Scientist: What surface does the binder cover on this target, a Hymenobacter protein containing a Fibrobacter succinogenes major paralogous domain?

The target is MSVNYAGNGGIKVGTKPHYGTFFKHADLNTIPVPAGWRIPTKQDYVKLLASQGLTLNSWESTDGADLASKRRLGQLMATSGWLKQDGYATNSSGFTAVPANLQVTNGSPNGEGTNCLLWTAEKNAEDSPVAFQIIQLPSDTYAAFGSYAVGYNPAHLPVRLVRDK

The starting binder is SLREEQEKRVERLLKYFYRNGLFVDEEIFEIIQRIMKVFAEFLEEEDEEEIEELMERLEELMEELMELYRKLRQ

Computed backbone of the complex, before any changes:
């Protein structure tokens, strides 16, 4: 997977260009995706986790309290920007998950530092868009999939592009 | 213990809101941020009286969060 897509068509945080552009899920189809690239599926993120020795449980979550699992997840996390500086965010994989949280309309809510949220191409059985999450709670640091209902104030999240090969 | 049970209750509530994207609402997100801050203090506190005060604060914030959530679901 590349870095967070930073092209036009969504909300940008000008002081944080590495966060990329935040899109409504419905607007992902406006991205001029290069030939041989696509929007990630859930399975692409499952494979990313597996590449670091992580598996999801029956609730589609890693074990955020397990020390070994937290260390493995830290291999995907940017070395700066996370509020909890416990030494696990090493970025040894180079994936560089940044805790950009989400945006809603211009002038979006605060909340950087605890959540990396990245769109997948998929929706769940209730037709809600699905995102890959890395969440840093005081007690746990875990990866999971979350579903975001389309509502009156839709979430705008960053997205990465993945090469088909 | 009561401390361990409260920790799990707070953790489950936060994970529920993150799994379902409920923190998109600005007022919900602000309460979640307050819960996160008090929860961090609770996890590190060693004084029994301070732990009890932090448990009460967490309970109040979680109830405030659930009241707002129920209102928004109407």
């Amino acid at each position: 997977m590349s870095v967070n897509y930073a092209g036009n068509g969504g909300i940008k945080v000008g002081t944080k260009p590495h966060y990329g552009t935040f899109f409504k899920h419905a607007d992902l189809n406006t991205i001029p995706v290069p030939a041989g690239w696509r929007i990630p599926t859930k399975q692409d993120y499952v494979k990313l986790l597996a590449s670091q020795g992580l598996t999801l449980n029956s609730w589609e979550s890693t074990d955020g309290a397990d020390l070994a699992s937290k260390r493995r997840l830290g291999q995907l996390m940017a070395t700066s920007g996370w509020l909890k500086q416990d030494g696990y965010a090493t970025n040894s994989s180079g994936f560089t998950a940044v805790p950009a949280n989400l945006q809603v309309t211009n002038g979006s809510p605060n909340g950087e530092g605890t959540n990396c949220l990245l769109w997948t191409a998929e929706k769940n059985a209730e037709d809600s868009p699905v995102a890959f999450q890395i969440i840093q709670l005081p007690s746990d640091t875990y990866a999971a999939f979350g579903s975001y209902a389309v509502g009156y104030n839709p979430a705008h999240l960053p997205v990465r592009l993945v090469r088909d090969k | 213990s009561l401390r361990e049970e409260q920790e799990k209750r707070v953790e489950r509530l936060l994970k529920y809101f993150y799994r379902n994207g409920l923190f998109v609402d600005e007022e919900i997100f602000e309460i979640i941020q307050r819960i996160m801050k008090v929860f961090a203090e609770f996890l590190e506190e060693e004084d029994e009286e301070e732990i009890e005060e932090l448990m009460e604060r967490l309970e109040e914030l979680m109830e405030e969060l659930m009241e707002l959530y129920r209102k928004l679901r109407q």

Colleague: It covers several strands and their neighboring loops. The binder's first helix lies over target Ile135 and Leu137, its connecting loop near target Leu102 and Tyr148, and its second helix against target Pro138 and Ser139. All structures and binding outcomes here are computed, not measured.

Scientist: Each candidate changes the parent, the best binder so far. Does Tyr18 to His, in the first helix, gain or lose affinity?

Colleague: Neither, by prediction, so the parent stays. Histidine keeps the backbone hydrogen bond to target Gln133 and packing on Ile135, but loses Asn115 and Leu137. A smaller ring may suffice.

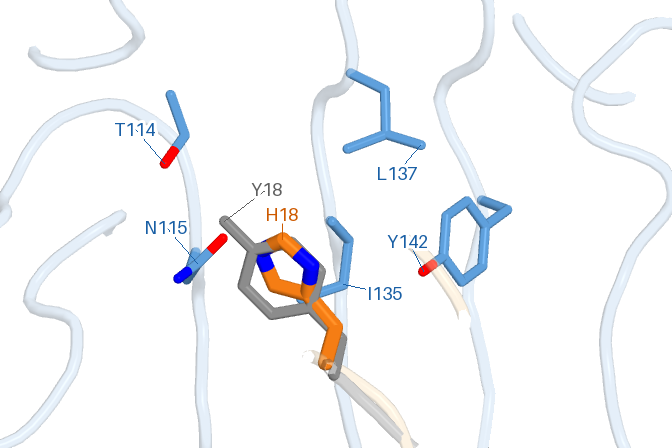
Tyr18 to His near target Asn115, Ile135 and Leu137, with the old side chain gray, the new orange and the target blue. In every panel, a dashed line is a polar contact in that particular model; the discussion ignores those that don't recur across predictions.

Scientist: Should I expect Lys15 to Tyr, Asn20 to Leu and Phe23 to Trp to boost binding?

Colleague: No, expect a steep decline. No reliable pose emerges. Removing Lys15's salt bridge to target Asp140 could matter, as could enlarging Phe23 beside target Leu102 and Leu117, but the effects cannot be separated.

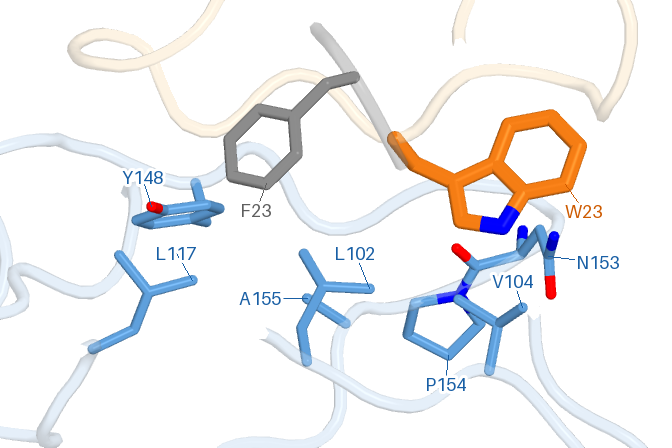
Phe23 to Trp, laid onto the parent's pose, near target Leu102, Leu117 and Tyr148.

Scientist: Which way does binding move with Leu14 to Asn, Met36 to Phe and Leu43 to Val?

Colleague: Sharply downward in the prediction, with the binder's placement uncertain. The original residues all pack around target Leu137, Pro138 and Ser139. Altering their polarity and shape together may spoil that largely nonpolar fit.

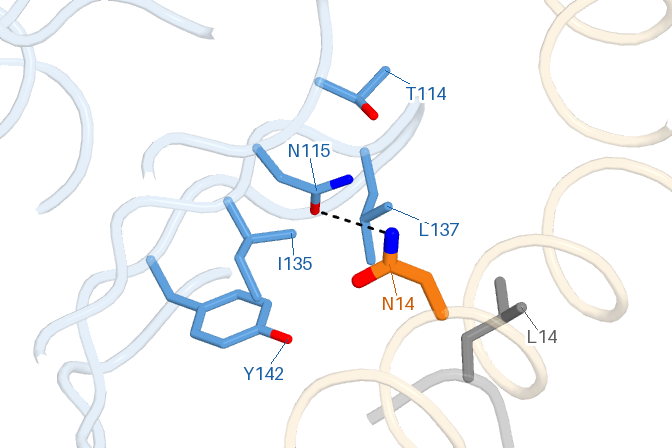
Leu14 to Asn beside target Ile135 and Leu137.

Scientist: Is Asn20 to Pro an upgrade?

Colleague: No, a large predicted downgrade. Asn20 only grazes target Ser147, but proline lacks a backbone NH and may distort the first helix's end. The binder shifts, Arg19 loses its backbone bond to target Ser147, and Phe23 leaves target Leu102 and Leu117.

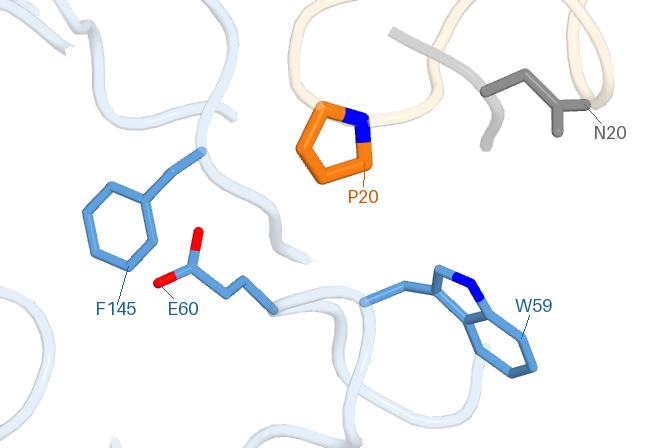
Asn20 to Pro near target Trp59 and Phe145, with the old binder laid onto the new pose.

Scientist: Where does Tyr18 to Gln stand against the parent?

Colleague: Behind it in predicted binding. Glutamine hydrogen-bonds to target Asn115 and keeps Ile135, but loses Leu137 and the bond to Gln133. The new polar contact apparently cannot replace a ring.

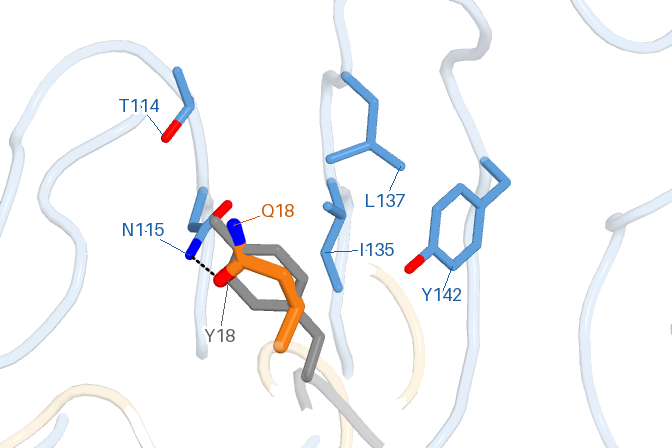
Tyr18 to Gln near target Asn115, Ile135 and Leu137.

Scientist: Does Tyr18 to Val gain or lose affinity?

Colleague: It loses predicted affinity. Short, branched valine reaches only target Ile135, and the binder's Phe23 loses target Leu117 and Tyr148. A new salt bridge from Lys15 to target Asp63 does not make up the difference.

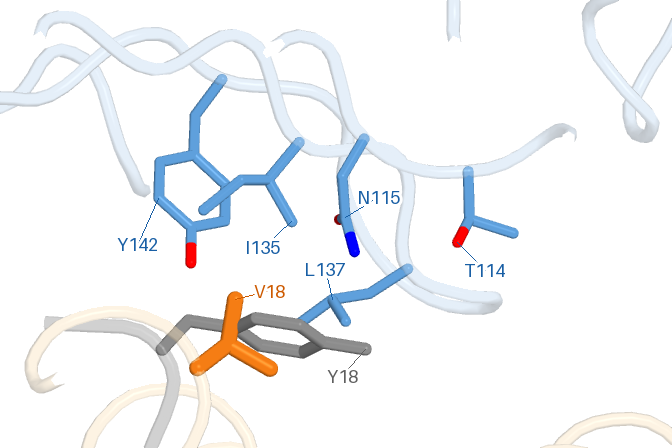
Tyr18 to Val near target Asn115, Ile135 and Leu137.

Scientist: Should Leu43 to Ile, in the second helix, boost binding?

Colleague: Yes, a boost is predicted, and this becomes the parent. Both residues pack on target Pro138 and Ser139, while the binder's Glu7 now meets Ser139 too. Isoleucine's branching may fit this loop better, though the contacts reveal little.

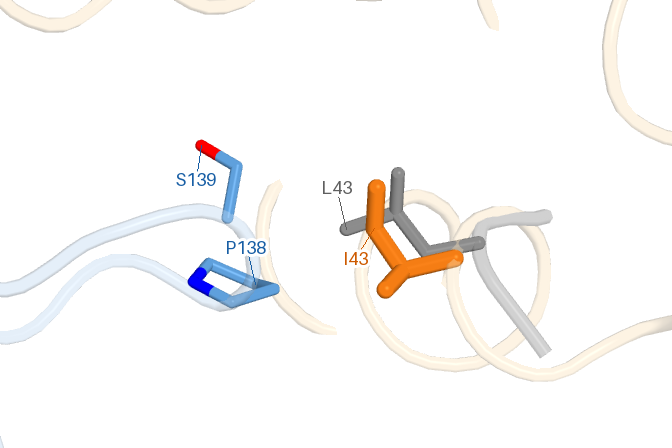
Leu43 to Ile beside target Pro138 and Ser139.

Scientist: Which direction does Phe39 to His take binding?

Colleague: Downward, according to the model. Histidine keeps target Pro138 but loses Ser139, as does the binder's Glu7. A smaller, more polar ring probably covers this loop less well.

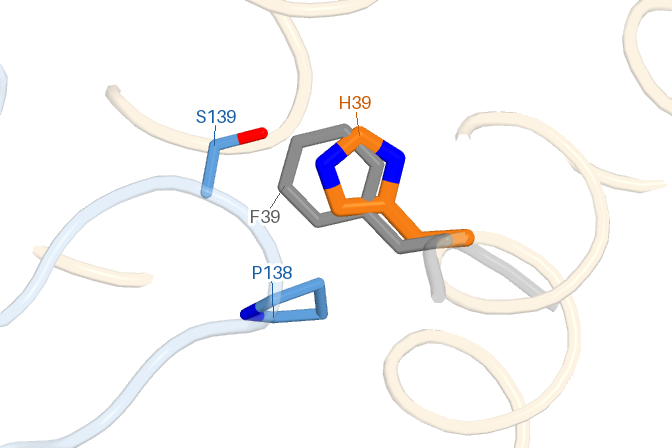
Phe39 to His beside target Pro138 and Ser139.

Scientist: Is Tyr18 to Leu an upgrade?

Colleague: No, a predicted downgrade. Leucine keeps target Ile135 and the bond to Gln133, losing Asn115 and Leu137. Histidine does likewise without penalty, so these contacts don't explain the difference. A flat ring may be what matters.

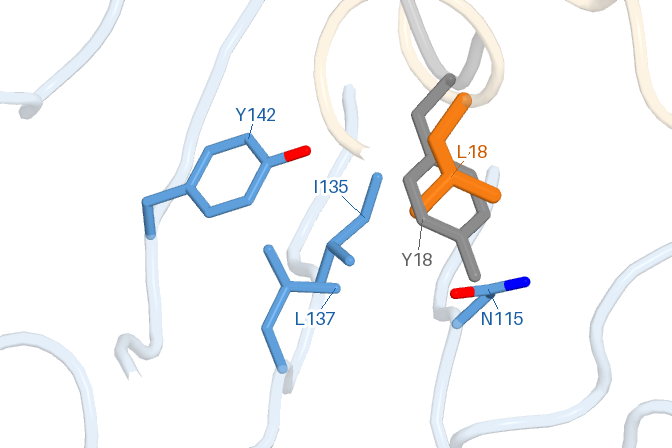
Tyr18 to Leu near target Asn115, Ile135 and Leu137.

Scientist: Where do Glu11 to Leu, Gly21 to Phe and Met36 to Gln leave the binder?

Colleague: Ahead in predicted binding, and all three carry forward. Leu11 gives up a hydrogen bond to target Ser139 but packs on Asp140, removing a clash of negative charges. In the loop, Phe21 trades glycine's backbone bond to target Ser147 for broad packing on Leu102, Leu117, Ala131, Tyr148 and Leu157. Gln36 merely brushes target Thr114, Leu137 and Pro138, where methionine packs. Charge relief and nonpolar burial could both contribute.

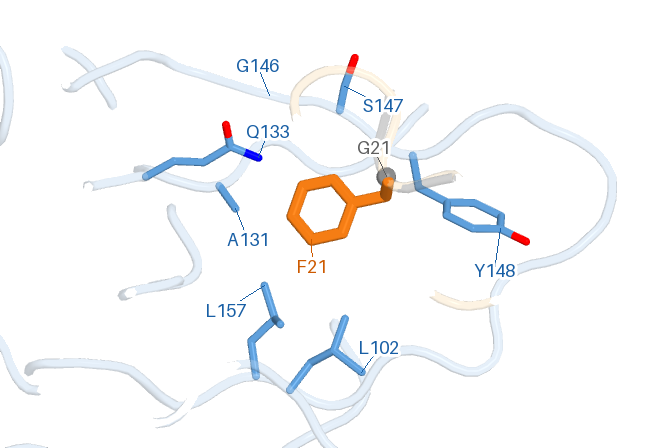
Gly21 to Phe among target Leu102, Ala131, Tyr148 and Leu157.

Scientist: Do Phe23 to Asp, Val24 to Ala and Glu26 to Pro gain or lose affinity?

Colleague: They lose it, by prediction. Aspartate replaces packing on target Leu102 and Leu117 with glancing contacts, bringing charge to a greasy patch. Ala24 leaves target Tyr148 and Pro154 for Leu102. Neither residue at binder position 26 makes lasting contact.

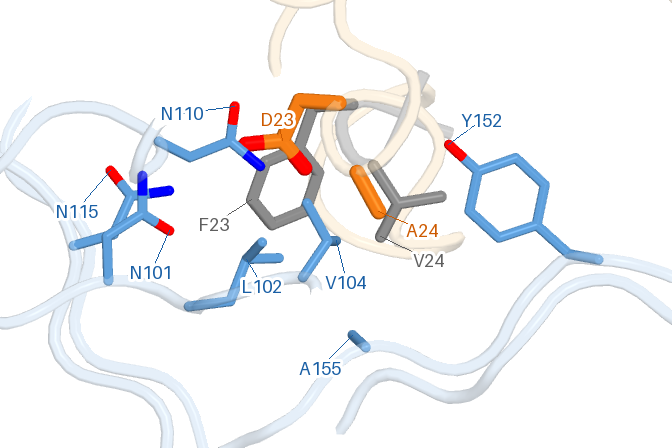
Phe23 to Asp and Val24 to Ala near target Leu102, Val104 and Ala155.

Scientist: Should I expect a boost from Tyr16 to Phe, Phe21 to Gly and Phe23 to Pro?

Colleague: No, expect little change, and the parent stays. Gly21 regains its backbone bond to target Ser147, Pro23 just skims target Pro109, and binder position 16 remains off the interface. The contacts don't explain why losing both loop rings is tolerated.

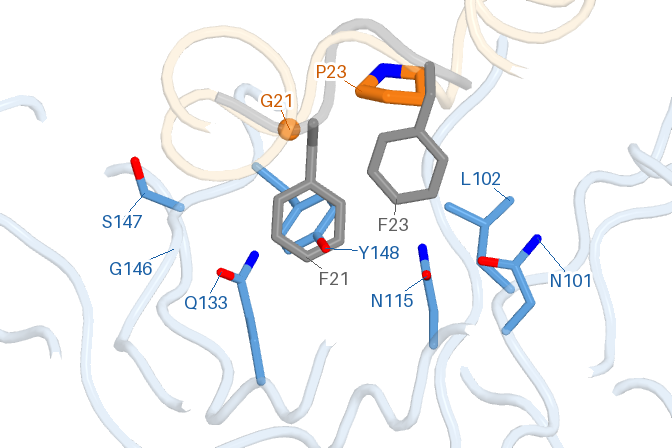
Phe21 to Gly and Phe23 to Pro near target Leu102, Ser147 and Tyr148.

Scientist: Which way does binding go with Phe21 to Gly, Gln36 to Met and Ile43 to Leu?

Colleague: Far downward in the model. Met36 and Leu43 pack around target Pro138, but Gly21 has neither the ring's packing nor the bond to target Ser147. Only Leu11 now differs from the start, so it seems insufficient alone.

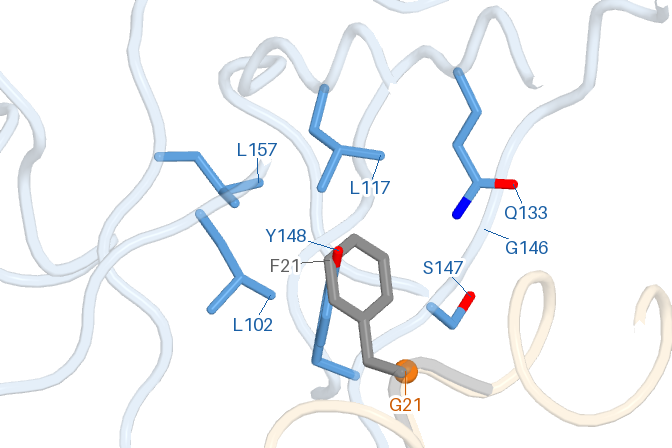
Phe21 to Gly near target Leu102, Leu117, Ser147 and Tyr148.

Scientist: Is Val24 to Ala, by itself, an upgrade?

Colleague: No, a predicted downgrade. Alanine keeps target Pro154 but loses Tyr148, suggesting that valine's extra methyl groups provide useful nonpolar contact.

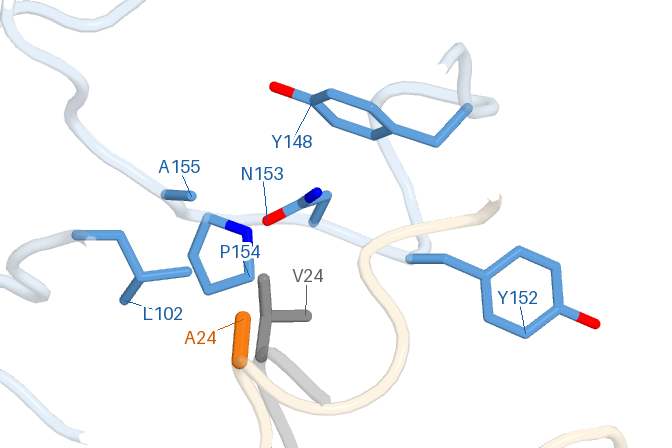
Val24 to Ala near target Tyr148 and Pro154.

Scientist: Where does Leu11 to Tyr stand?

Colleague: Far behind the parent, as modeled. Tyrosine keeps target Asp140, adds Leu137 and hydrogen-bonds to Ser139, but the binder's Tyr18 loses target Asn115 and Leu137. The added bulk may disturb how the helix sits.

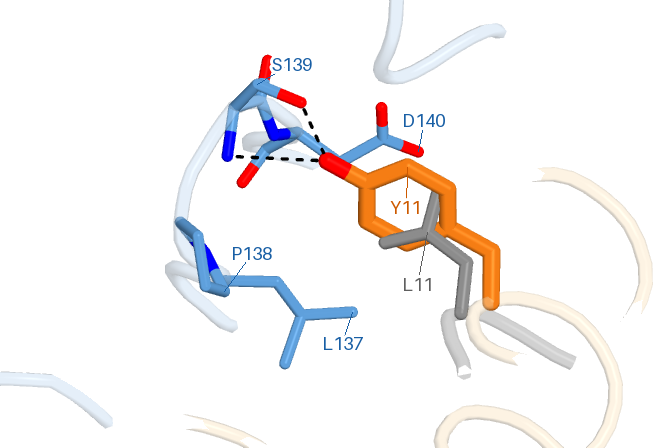
Leu11 to Tyr near target Leu137, Ser139 and Asp140.

Scientist: Do Glu7 to Asp, Lys15 to Asn and Phe39 to Tyr gain or lose affinity?

Colleague: They lose much predicted affinity. Asn15 hydrogen-bonds to target Tyr142 but gives up lysine's packing and its salt bridge to Asp140. Asp7 loses a faint contact with target Ser139, to which Tyr39 gains a hydrogen bond. Losing lysine is a plausible cause, though it isn't isolated.

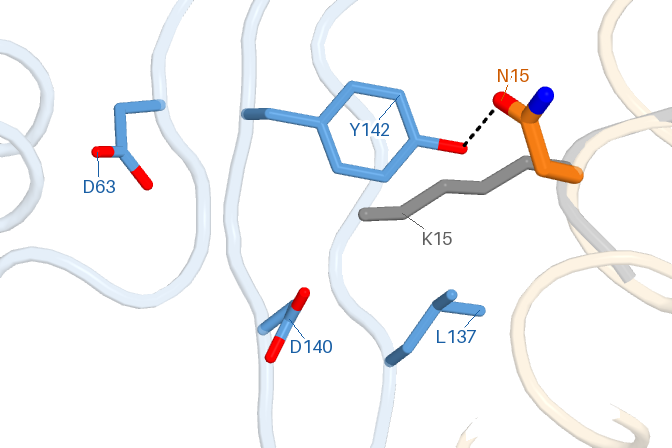
Lys15 to Asn near target Leu137, Asp140 and Tyr142.

Scientist: Should Leu14 to Tyr, Asn20 to Phe and Phe39 to Leu boost binding?

Colleague: No, expect a large decline. Tyr14 still meets target Leu137, Leu39 still meets target Pro138, and Phe20 grazes target Ser147. However, the binder shifts, perhaps to accommodate the new rings, and Tyr18 loses its bond to target Gln133 and packing on Asn115 and Leu137.

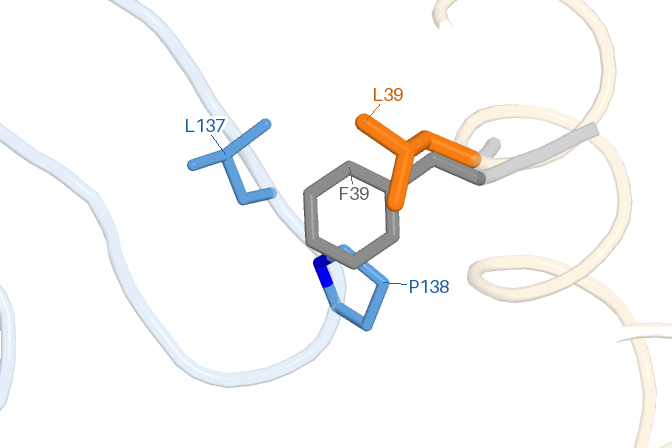
Phe39 to Leu near target Leu137 and Pro138, with the old binder laid onto the new pose.

Scientist: Which way does Phe29 to Asn, in the second helix, move binding?

Colleague: Neither way appreciably, by prediction, so the parent stays. Asparagine swaps packing on target Asn110 and Gly111 for a hydrogen bond to Asn110's backbone. This loop seems to accept either kind of contact.

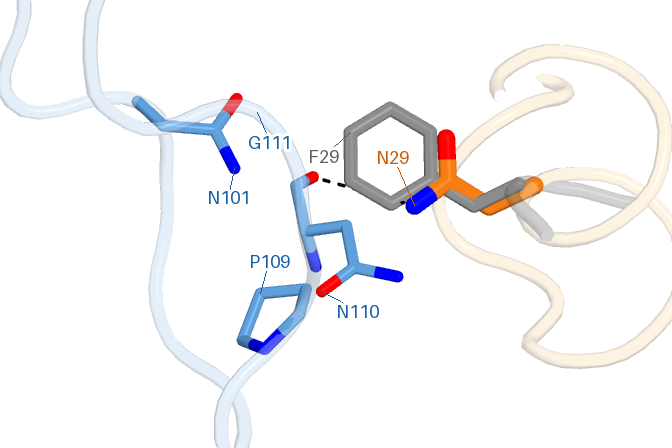
Phe29 to Asn near target Pro109, Asn110 and Gly111.

Scientist: Which design is best overall?

Colleague: The one combining Glu11 to Leu, Gly21 to Phe, Met36 to Gln and Leu43 to Ile. It has a confidently modeled interface and is predicted to bind far better than the start.

Its sequence is SLREEQEKRVLRLLKYFYRNFLFVDEEIFEIIQRIQKVFAEFIEEEDEEEIEELMERLEELMEELMELYRKLRQ

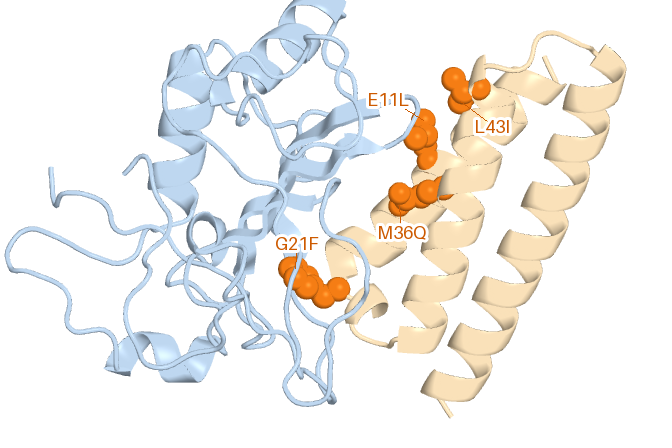
The final complex, with the target pale blue, the binder pale orange and side chains that differ from the start as orange spheres.

Scientist: What does this target want from a binder?

Colleague: In the first helix, the predictions favor a ring at position 18 over target Ile135, and Leu11, Leu14 and Lys15 around target Leu137 and Asp140. In the loop, they favor Val24 against target Tyr148. Phe21 and Phe23 cover the nonpolar patch at target Leu102 and Leu117, although one combination does without both. In the second helix, they favor Phe39 and Ile43 on target Pro138 and Ser139, while position 29 tolerates a polar residue.

They argue against proline at binder position 20, tyrosine at 11, histidine at 39, alanine at 24, and glutamine, valine or leucine at 18. Extra hydrogen bonds are not expected to rescue a design that loses its packing.